# A nanobody against a Roadblock/LAMTOR2 domain protein

The target is a Roadblock/LAMTOR2 domain-containing protein from an Aquificaceae bacterium.

Target sequence: MKNYIVSTIDGLPIENTFNIQKENEVAALTAALSGLSKGLREDLDLGEIGTIIISGDKGCYGMRYIDNERILGMMASDVTSENELLADIDNLTFAMQNNEISINSLAKV

Starting nanobody, numbered sequentially along the chain: QVQLQESGGGLVQAGGSLRLSCAVSGITIRTWFMYWYRQAPGKQRELVAIIASDLGISYADSAKGRFTISRDNTKNTVYLQMDNLKPEDTAVYYCNARRLGREYWGQGTQVTVSS

The predicted pose of the binder on its target:
């Protein structure tokens, strides 16, 4: 099962599938880590598009800028799905950049 | 070889229903974003609906409440149930699959809604 959060670069949650207590903490940490990652990408000349993956033994969490103001964070609760998580982050980011999926429009099946 | 084959289009009277199918081979649709688009003559192609892997479903405003996207992972097939059809729904409907920058299109199926 995957959960996601959309937040501002200032760490304010916009949309999420986590509970309320987690959304504030996750949004703040996502913004901080994304900002540090951006600096490292620039210093190492890795390009403008990058995704951070944090892999644990119970799941993984990925973070990626949607645009200059918004960050996507996504958690998968099993460890077998890192490639699926990367694909979902890429696809959802692309859809949100192109306004194909607006905030609050993605309904769960 | 990846193939997307749409079917189920045809002529229907306004107020009627059609169910489109997109049979997919060469990929496993569960982990892909699957789309329905449509294009009427002289107009730009427009998004109708998305099944975003196992994240959820999204609809364009023109489709909400009337169209339902679904999938059957065991048949590797995506569906579009279209109810209460209107003449402005007349278009070629395309199935699309996207993952990690890779994108595949079907050939399209014609839907014609007569008044």
């Amino acid at each position: 099962m995957k959960n996601y959060i959309v937040s501002t670069i200032d760490g304010l949650p916009i949309e999420n599938t986590f509970n309320i207590q987690k959304e504030n903490e996750v949004a703040a940490l996502t913004a901080a880590l994304s900002g540090l990652s951006k600096g490292l990408r620039e210093d190492l000349d890795l390009g403008e598009i990058g995704t951070i993956i944090i892999s644990g033994d119970k799941g993984c969490y990925g973070m990626r800028y949607i645009d200059n103001e918004r960050i996507l964070g996504m958690m998968a609760s099993d460890v077998t799905s890192e490639n699926e998580l990367l694909a979902d982050i890429d696809n959802l980011t692309f859809a949100m950049q192109n306004n194909e999926i607006s905030i609050n429009s993605l309904a769960k099946v | 070889q990846v193939q997307l084959q749409e079917s189920g289009g045809g002529l229907v009277q306004a107020g009627g229903s059609l169910r489109l199918s997109c049979a997919v081979s060469g990929i496993t649709i569960r982990t892909w974003f699957m789309y329905w688009y449509r294009q009427a003559p002289g107009k730009q192609r427009e998004l109708v609906a998305i099944i975003a892997s196992d994240l959820g479903i999204s609809y364009a405003d023109s489709a909400k409440g009337r169209f339902t996207i679904s999938r059957d992972n065991t048949k590797n097939t995506v569906y579009l149930q279209m109810d209460n059809l209107k003449p402005e729904d007349t278009a070629v409907y395309y199935c699309n699959a996207r993952r990690l920058g890779r994108e595949y299109w079907g050939q399209g199926t014609q839907v014609t809604v007569s008044s």

All structures and binding effects described here come from computation, and none is measured.

## CDR2 and the flanking loops

The first variant puts serine in place of the binder's Ala52, which only grazes target Ile101 and Leu106. It is predicted to bind far more weakly than the starting design. No reliable pose emerges, but a hydroxyl may be costly beside two hydrophobic side chains with no obvious hydrogen-bond partner.

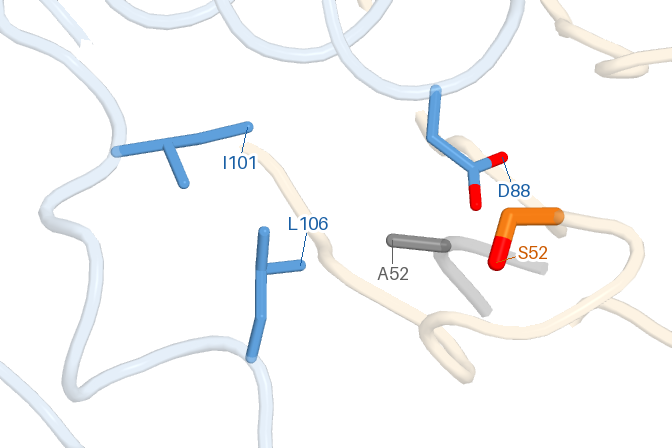
Serine in place of binder Ala52 near target Asp88, Ile101 and Leu106, with the old side chain gray, the new one orange and the target's residues blue. Throughout, dashed lines are the polar contacts of just the one model drawn; the text follows the consensus of the predictions, so the two can differ.

Next comes glutamate in place of binder Asp54, which forms a salt bridge with target Lys2 while lying close to the target's acidic Glu84 and Asp88. The predicted effect is strongly negative, and the binder's placement becomes uncertain. Since the charge is unchanged, reach is the likely issue: an extra methylene could carry the carboxylate away from the lysine or toward the acids.

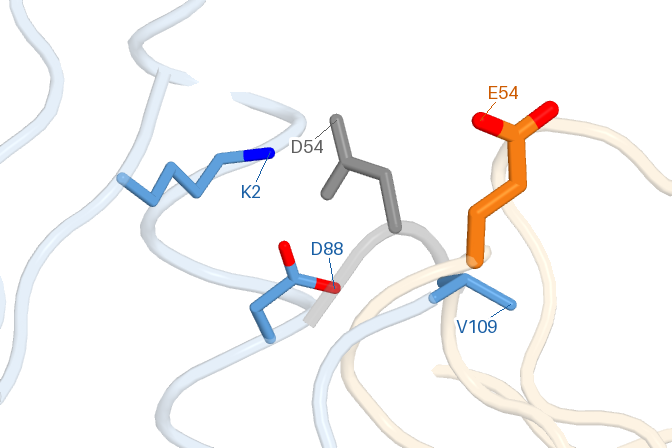
Glutamate in place of binder Asp54, laid onto the earlier pose, with target Lys2, Asp88 and Val109.

Three binder replacements then arrive together: alanine in place of Leu55, serine in place of Ile57 and phenylalanine in place of Leu100. Leu55 rests against target Lys2, Met74 and Asp88, while Ile57 touches Val109 and pairs backbone to backbone with Ala107. Leu100, in CDR3, lies on target Ala87 and Asp90 and hydrogen-bonds through its backbone to Asn91.

This variant scores far below the running best, still the starting design, and has no convincing pose. Shrinking two CDR2 side chains plausibly gives up useful packing, though the phenylalanine could also contribute.

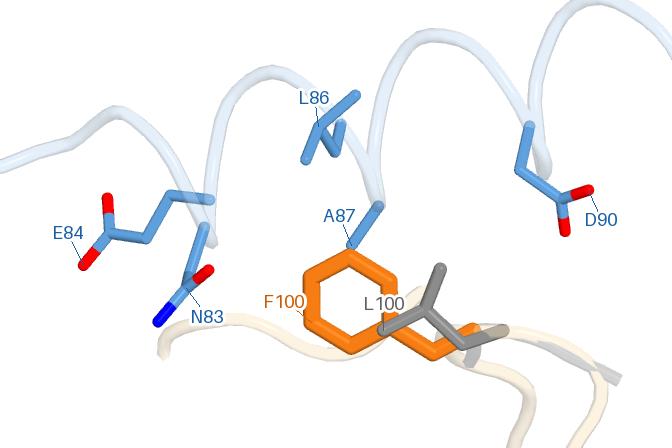
Phenylalanine in place of binder Leu100, laid onto the earlier pose, with target Glu84, Ala87 and Asp90.

Another variant has tyrosine in place of binder Thr31, threonine in place of Ile57 and tyrosine in place of Arg99. Thr31 sits against target Glu84, Arg99 against Ala87, and Ile57 against Ala107 and Val109. By the model, it is less likely to bind, and its pose is doubtful. Threonine keeps isoleucine's branching but offers less hydrophobic surface, and either ring may fit poorly on the target helix; these effects cannot be separated.

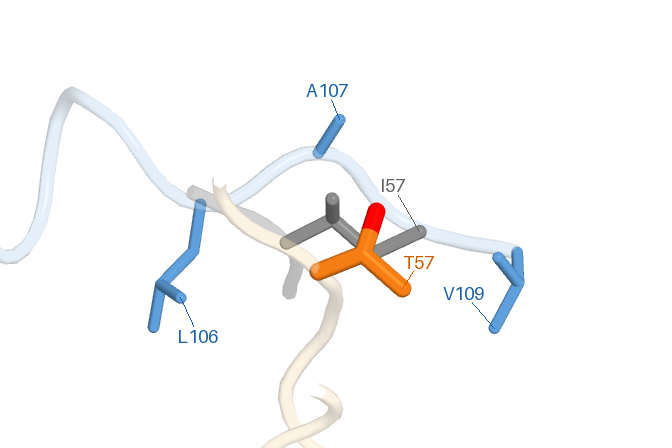
Threonine in place of binder Ile57, with target Leu106, Ala107 and Val109.

The next combination is tyrosine in place of binder Leu55, leucine in place of Ser58 and threonine in place of Gly101. Leu55 has its contacts with target Lys2, Met74 and Asp88, whereas Ser58 only brushes target Glu100, Ile101, Ser105 and Leu106, and Gly101 scarcely reaches Asp90. Together the replacements are predicted to impair binding severely. There is no dependable pose to inspect, but all three add bulk, so crowding is a reasonable guess.

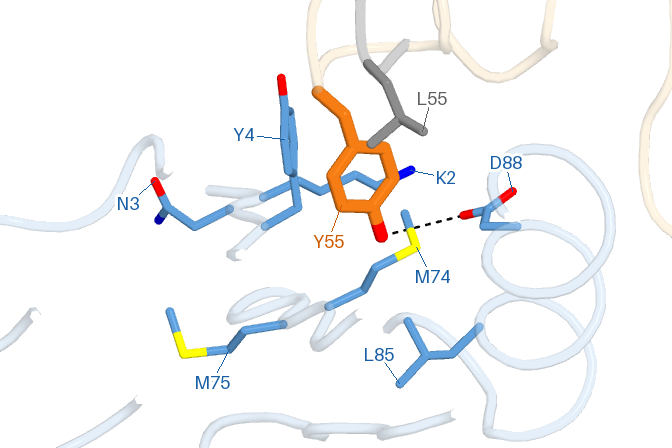
Tyrosine in place of binder Leu55, with target Lys2, Tyr4, Met74 and Asp88.

## CDR1 and CDR3 along the target helix

Lysine in place of binder Arg30 is tried with tyrosine in place of Thr31 and leucine in place of Ser58. Arg30 makes a salt bridge to target Glu84, which Thr31 also touches, and Ser58 skims the target around Ile101. The variant scores well below the running best, with the complex left unsettled. Lysine retains the charge but lacks arginine's broad hydrogen-bonding group. The other two replacements have each appeared in a weaker variant already, though never alone.

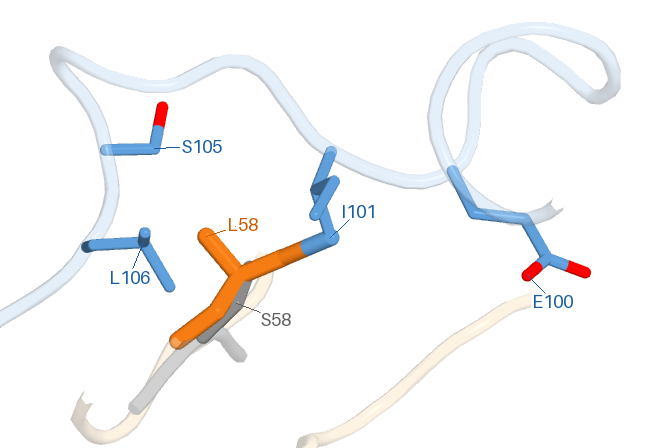
Leucine in place of binder Ser58, with target Glu100, Ile101, Ser105 and Leu106.

Within CDR1, a variant combines glutamate in place of Arg30, methionine in place of Thr31 and alanine in place of Phe33. The first two binder residues meet target Glu84, and the Phe33 ring lies across target Asn91 and Leu92. Binding is predicted to be much weaker, and no trustworthy pose is found. Turning a salt bridge into a pair of like charges and removing a packed ring are both plausible causes.

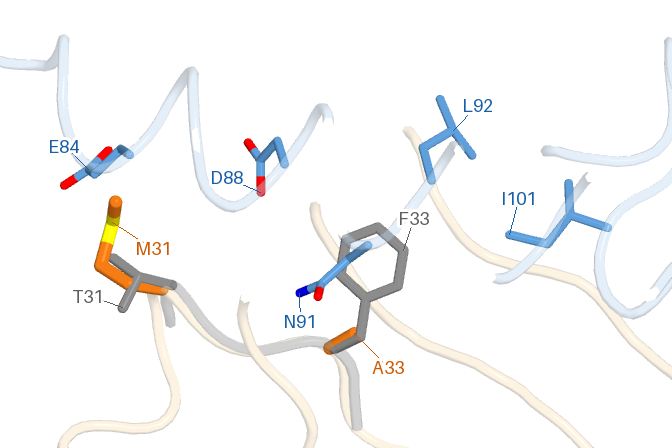
Alanine in place of binder Phe33 and methionine in place of Thr31, laid onto the earlier pose, with target Glu84, Asn91 and Leu92.

In CDR3, glutamate goes in place of binder Leu100, which contacts target Ala87 and Asp90 and makes a backbone hydrogen bond to Asn91. This variant is predicted to bind more tightly and becomes the running best. The glutamate keeps the Ala87 contact and the backbone bond but no longer packs against Asp90. The contacts do not explain the gain, especially with an acid introduced near another acid. Perhaps the position is exposed enough to suit a polar side chain.

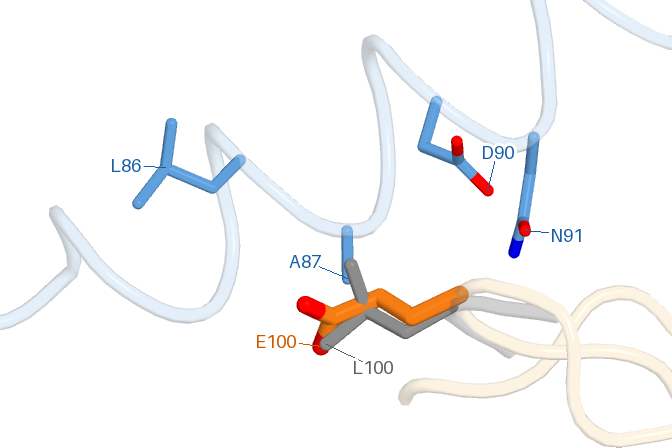
Glutamate in place of binder Leu100, with target Ala87, Asp90 and Asn91.

## The surface around target Leu92

With that glutamate carried forward, methionine is tried in place of binder Phe33, the ring on target Asn91 and Leu92. The model finds this variant far less likely to bind and cannot place it with confidence. In this setting, a flexible chain may be a poor substitute for a flat, rigid packing surface.

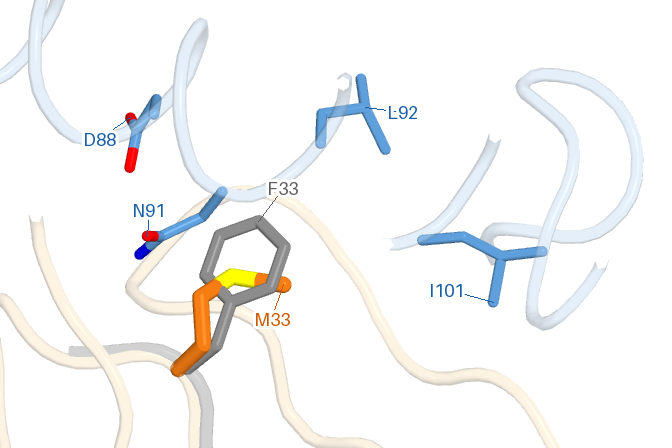
Methionine in place of binder Phe33, laid onto the earlier pose, with target Asp88, Asn91, Leu92 and Ile101.

Isoleucine in place of binder Leu55 alters a residue that, in the running best, touches target Lys2, Tyr4, Met74 and Asp88. The variant scores far lower and lacks a reliable pose. The two side chains are the same size, so branching nearer the backbone probably fits badly while the rest of the binder is unchanged.

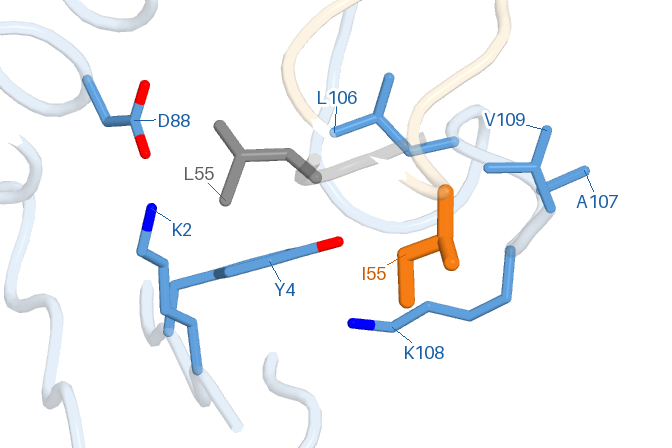
Isoleucine in place of binder Leu55, laid onto the earlier pose, with target Lys2, Tyr4, Asp88 and Ala107.

Methionine in place of Phe33 and isoleucine in place of Leu55 are now combined with histidine in place of Arg98. The first two old residues have the contacts just described, and binder Arg98 leans on target Phe94 with a backbone hydrogen bond to Asn91. The predicted effect is positive, and this becomes the running best, with all three replacements carried forward.

The binder shifts on the target. Its Met33 now lies on target Asn91, Phe94 and Ala95. Ile55 packs against target Tyr4, Met74, Leu92 and Ala107 and forms a backbone bond with Ala107, the partner of Ile57 in the starting design. His98 keeps the Phe94 contact without the bond to Asn91.

Elsewhere, binder Arg30 moves its salt bridge from target Glu84 to Asp88 while packing against Glu84, and Thr31 gains a contact with Ala87. The framework residues Tyr37 and Leu47 let go of target Glu100. Two replacements that were each predicted to be harmful alone thus seem to suit a different pose. Histidine is never tested alone, so the gain belongs to the combination.

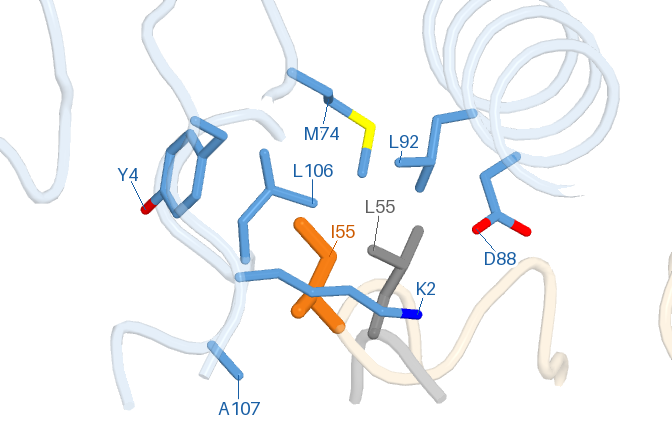
Isoleucine in place of binder Leu55, with target Tyr4, Met74, Leu92 and Ala107.

## The loops around target Asp88 and Asn91

Aspartate in place of binder Ser53 changes a small residue that now nestles against target Asp88 and Leu92. It is predicted to impair binding greatly, leaving no credible pose. A carboxylate here would probably be both repelled by Asp88 and poorly solvated beside the leucine.

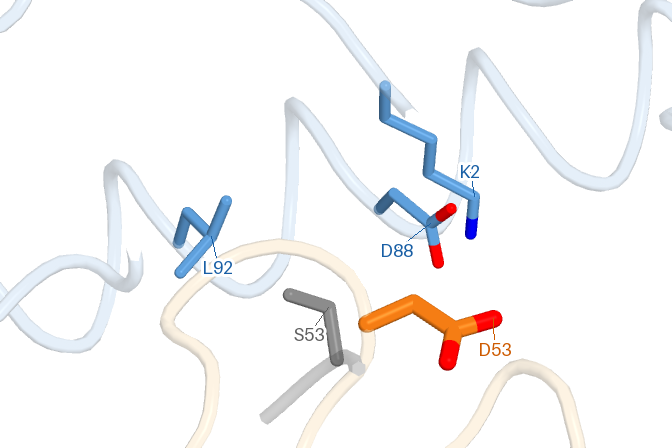
Aspartate in place of binder Ser53, laid onto the earlier pose, with target Lys2, Asp88 and Leu92.

The following variant has glutamate in place of binder Arg30, serine in place of Tyr35 and leucine in place of His98. Arg30 bridges to target Asp88 and touches Glu84, though it also lies near the positive Lys2. Tyr35 packs against and hydrogen-bonds to target Glu100, and His98 meets Phe94.

The variant falls far below the running best in the scoring, and its pose is uncertain. Reversing a charge beside two acids looks unfavorable, and serine is probably too short to do the tyrosine's job, but no single replacement can be blamed.

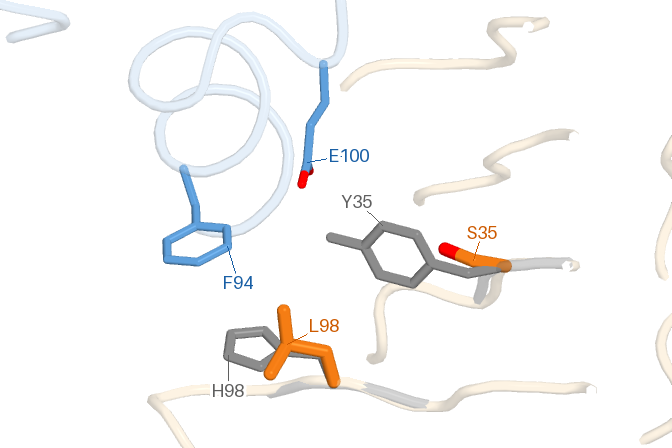
Leucine in place of binder His98 and serine in place of Tyr35, laid onto the earlier pose, with target Phe94 and Glu100.

Threonine goes in place of binder Trp32, which makes only glancing contact with target Asn91. Much weaker binding is predicted, with no dependable placement. So slight a contact hardly accounts for this. The tryptophan may instead support the shape of CDR1, positioning its neighbors Thr31 and Met33.

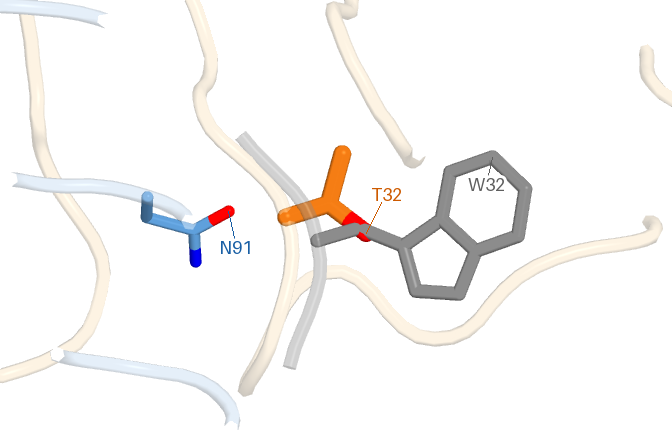
Threonine in place of binder Trp32, with target Asn91.

Phenylalanine in place of binder Arg30 comes with aspartate in place of Ser53 and phenylalanine in place of Ile55. This involves the salt bridge to target Asp88, the serine's contacts with Asp88 and Leu92, and the isoleucine's seat among Tyr4, Met74, Leu92 and Ala107. By the model, the variant is much less likely to bind, and no pose is convincing. The aspartate alone already gives a large predicted loss, so little can be concluded about either ring.

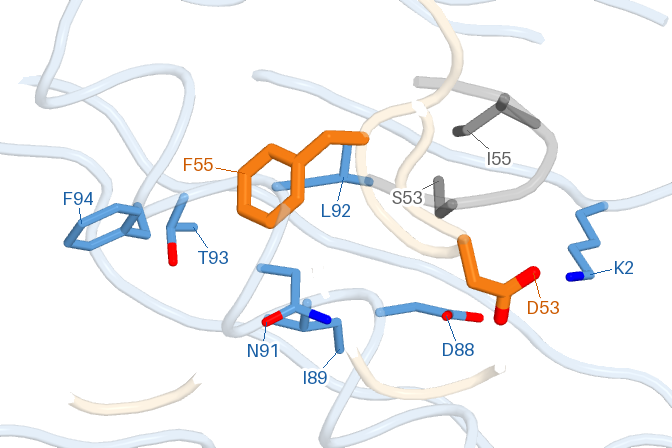
Phenylalanine in place of binder Ile55 and aspartate in place of Ser53, laid onto the earlier pose, with target Lys2, Asp88 and Leu92.

Tyrosine in place of binder Arg99 changes a side chain that rests on target Ala87. The predicted effect is sharply negative, and the pose is again unreliable. That one contact explains little. Arginine's flexibility, or its positive charge near an acidic stretch of the target, may be what matters.

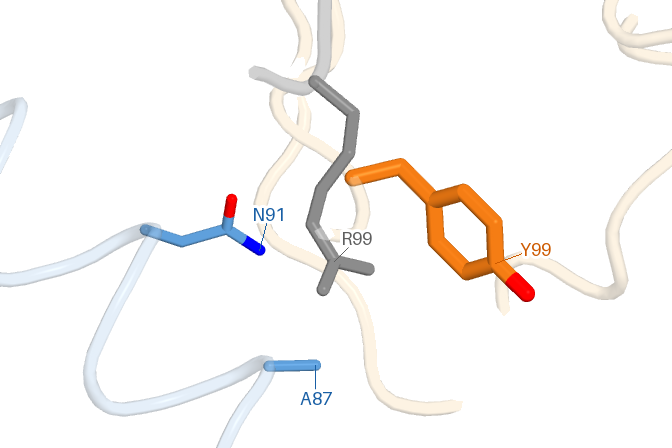
Tyrosine in place of binder Arg99, with target Ala87 and Asn91.

## The whole interface

The overall best design has methionine in place of Phe33, isoleucine in place of Leu55, histidine in place of Arg98 and glutamate in place of Leu100. It is predicted to bind far more tightly than the starting nanobody, although its modelled interface is only moderately certain.

Final sequence: QVQLQESGGGLVQAGGSLRLSCAVSGITIRTWMMYWYRQAPGKQRELVAIIASDIGISYADSAKGRFTISRDNTKNTVYLQMDNLKPEDTAVYYCNAHREGREYWGQGTQVTVSS

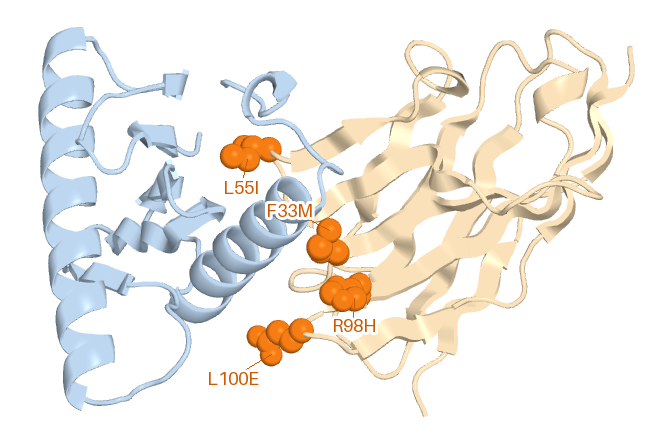
The final complex, with the target pale blue, the binder pale orange and the side chains that differ from the start as orange spheres.

The predictions favor a binder that covers the target helix from Glu84 to Ala95 and reaches the nearby surface formed by Tyr4, Met74 and Ala107. Binder Ile55 supplies aliphatic packing and a backbone bond on that surface, while Met33 and His98 meet target Phe94. These three are favored as a set, since neither methionine nor isoleucine is tolerated as a lone replacement.

Around this packing, the preferred design pairs binder Arg30 with target Asp88, the short acid Asp54 with target Lys2, and Tyr35 with target Glu100, though Arg30 and Tyr35 are never changed alone. The predictions also favor keeping binder Trp32 and Arg99 despite their sparse contacts. They prefer glutamate to leucine at binder position 100, even with target Asp90 close by.

Binder positions 52 and 53 appear to need small, uncharged side chains, alanine and serine respectively. The clearest things to avoid are a hydroxyl at 52, a negative charge at 53 beside target Asp88, a longer acid at 54, a small side chain at 32 and tyrosine at 99.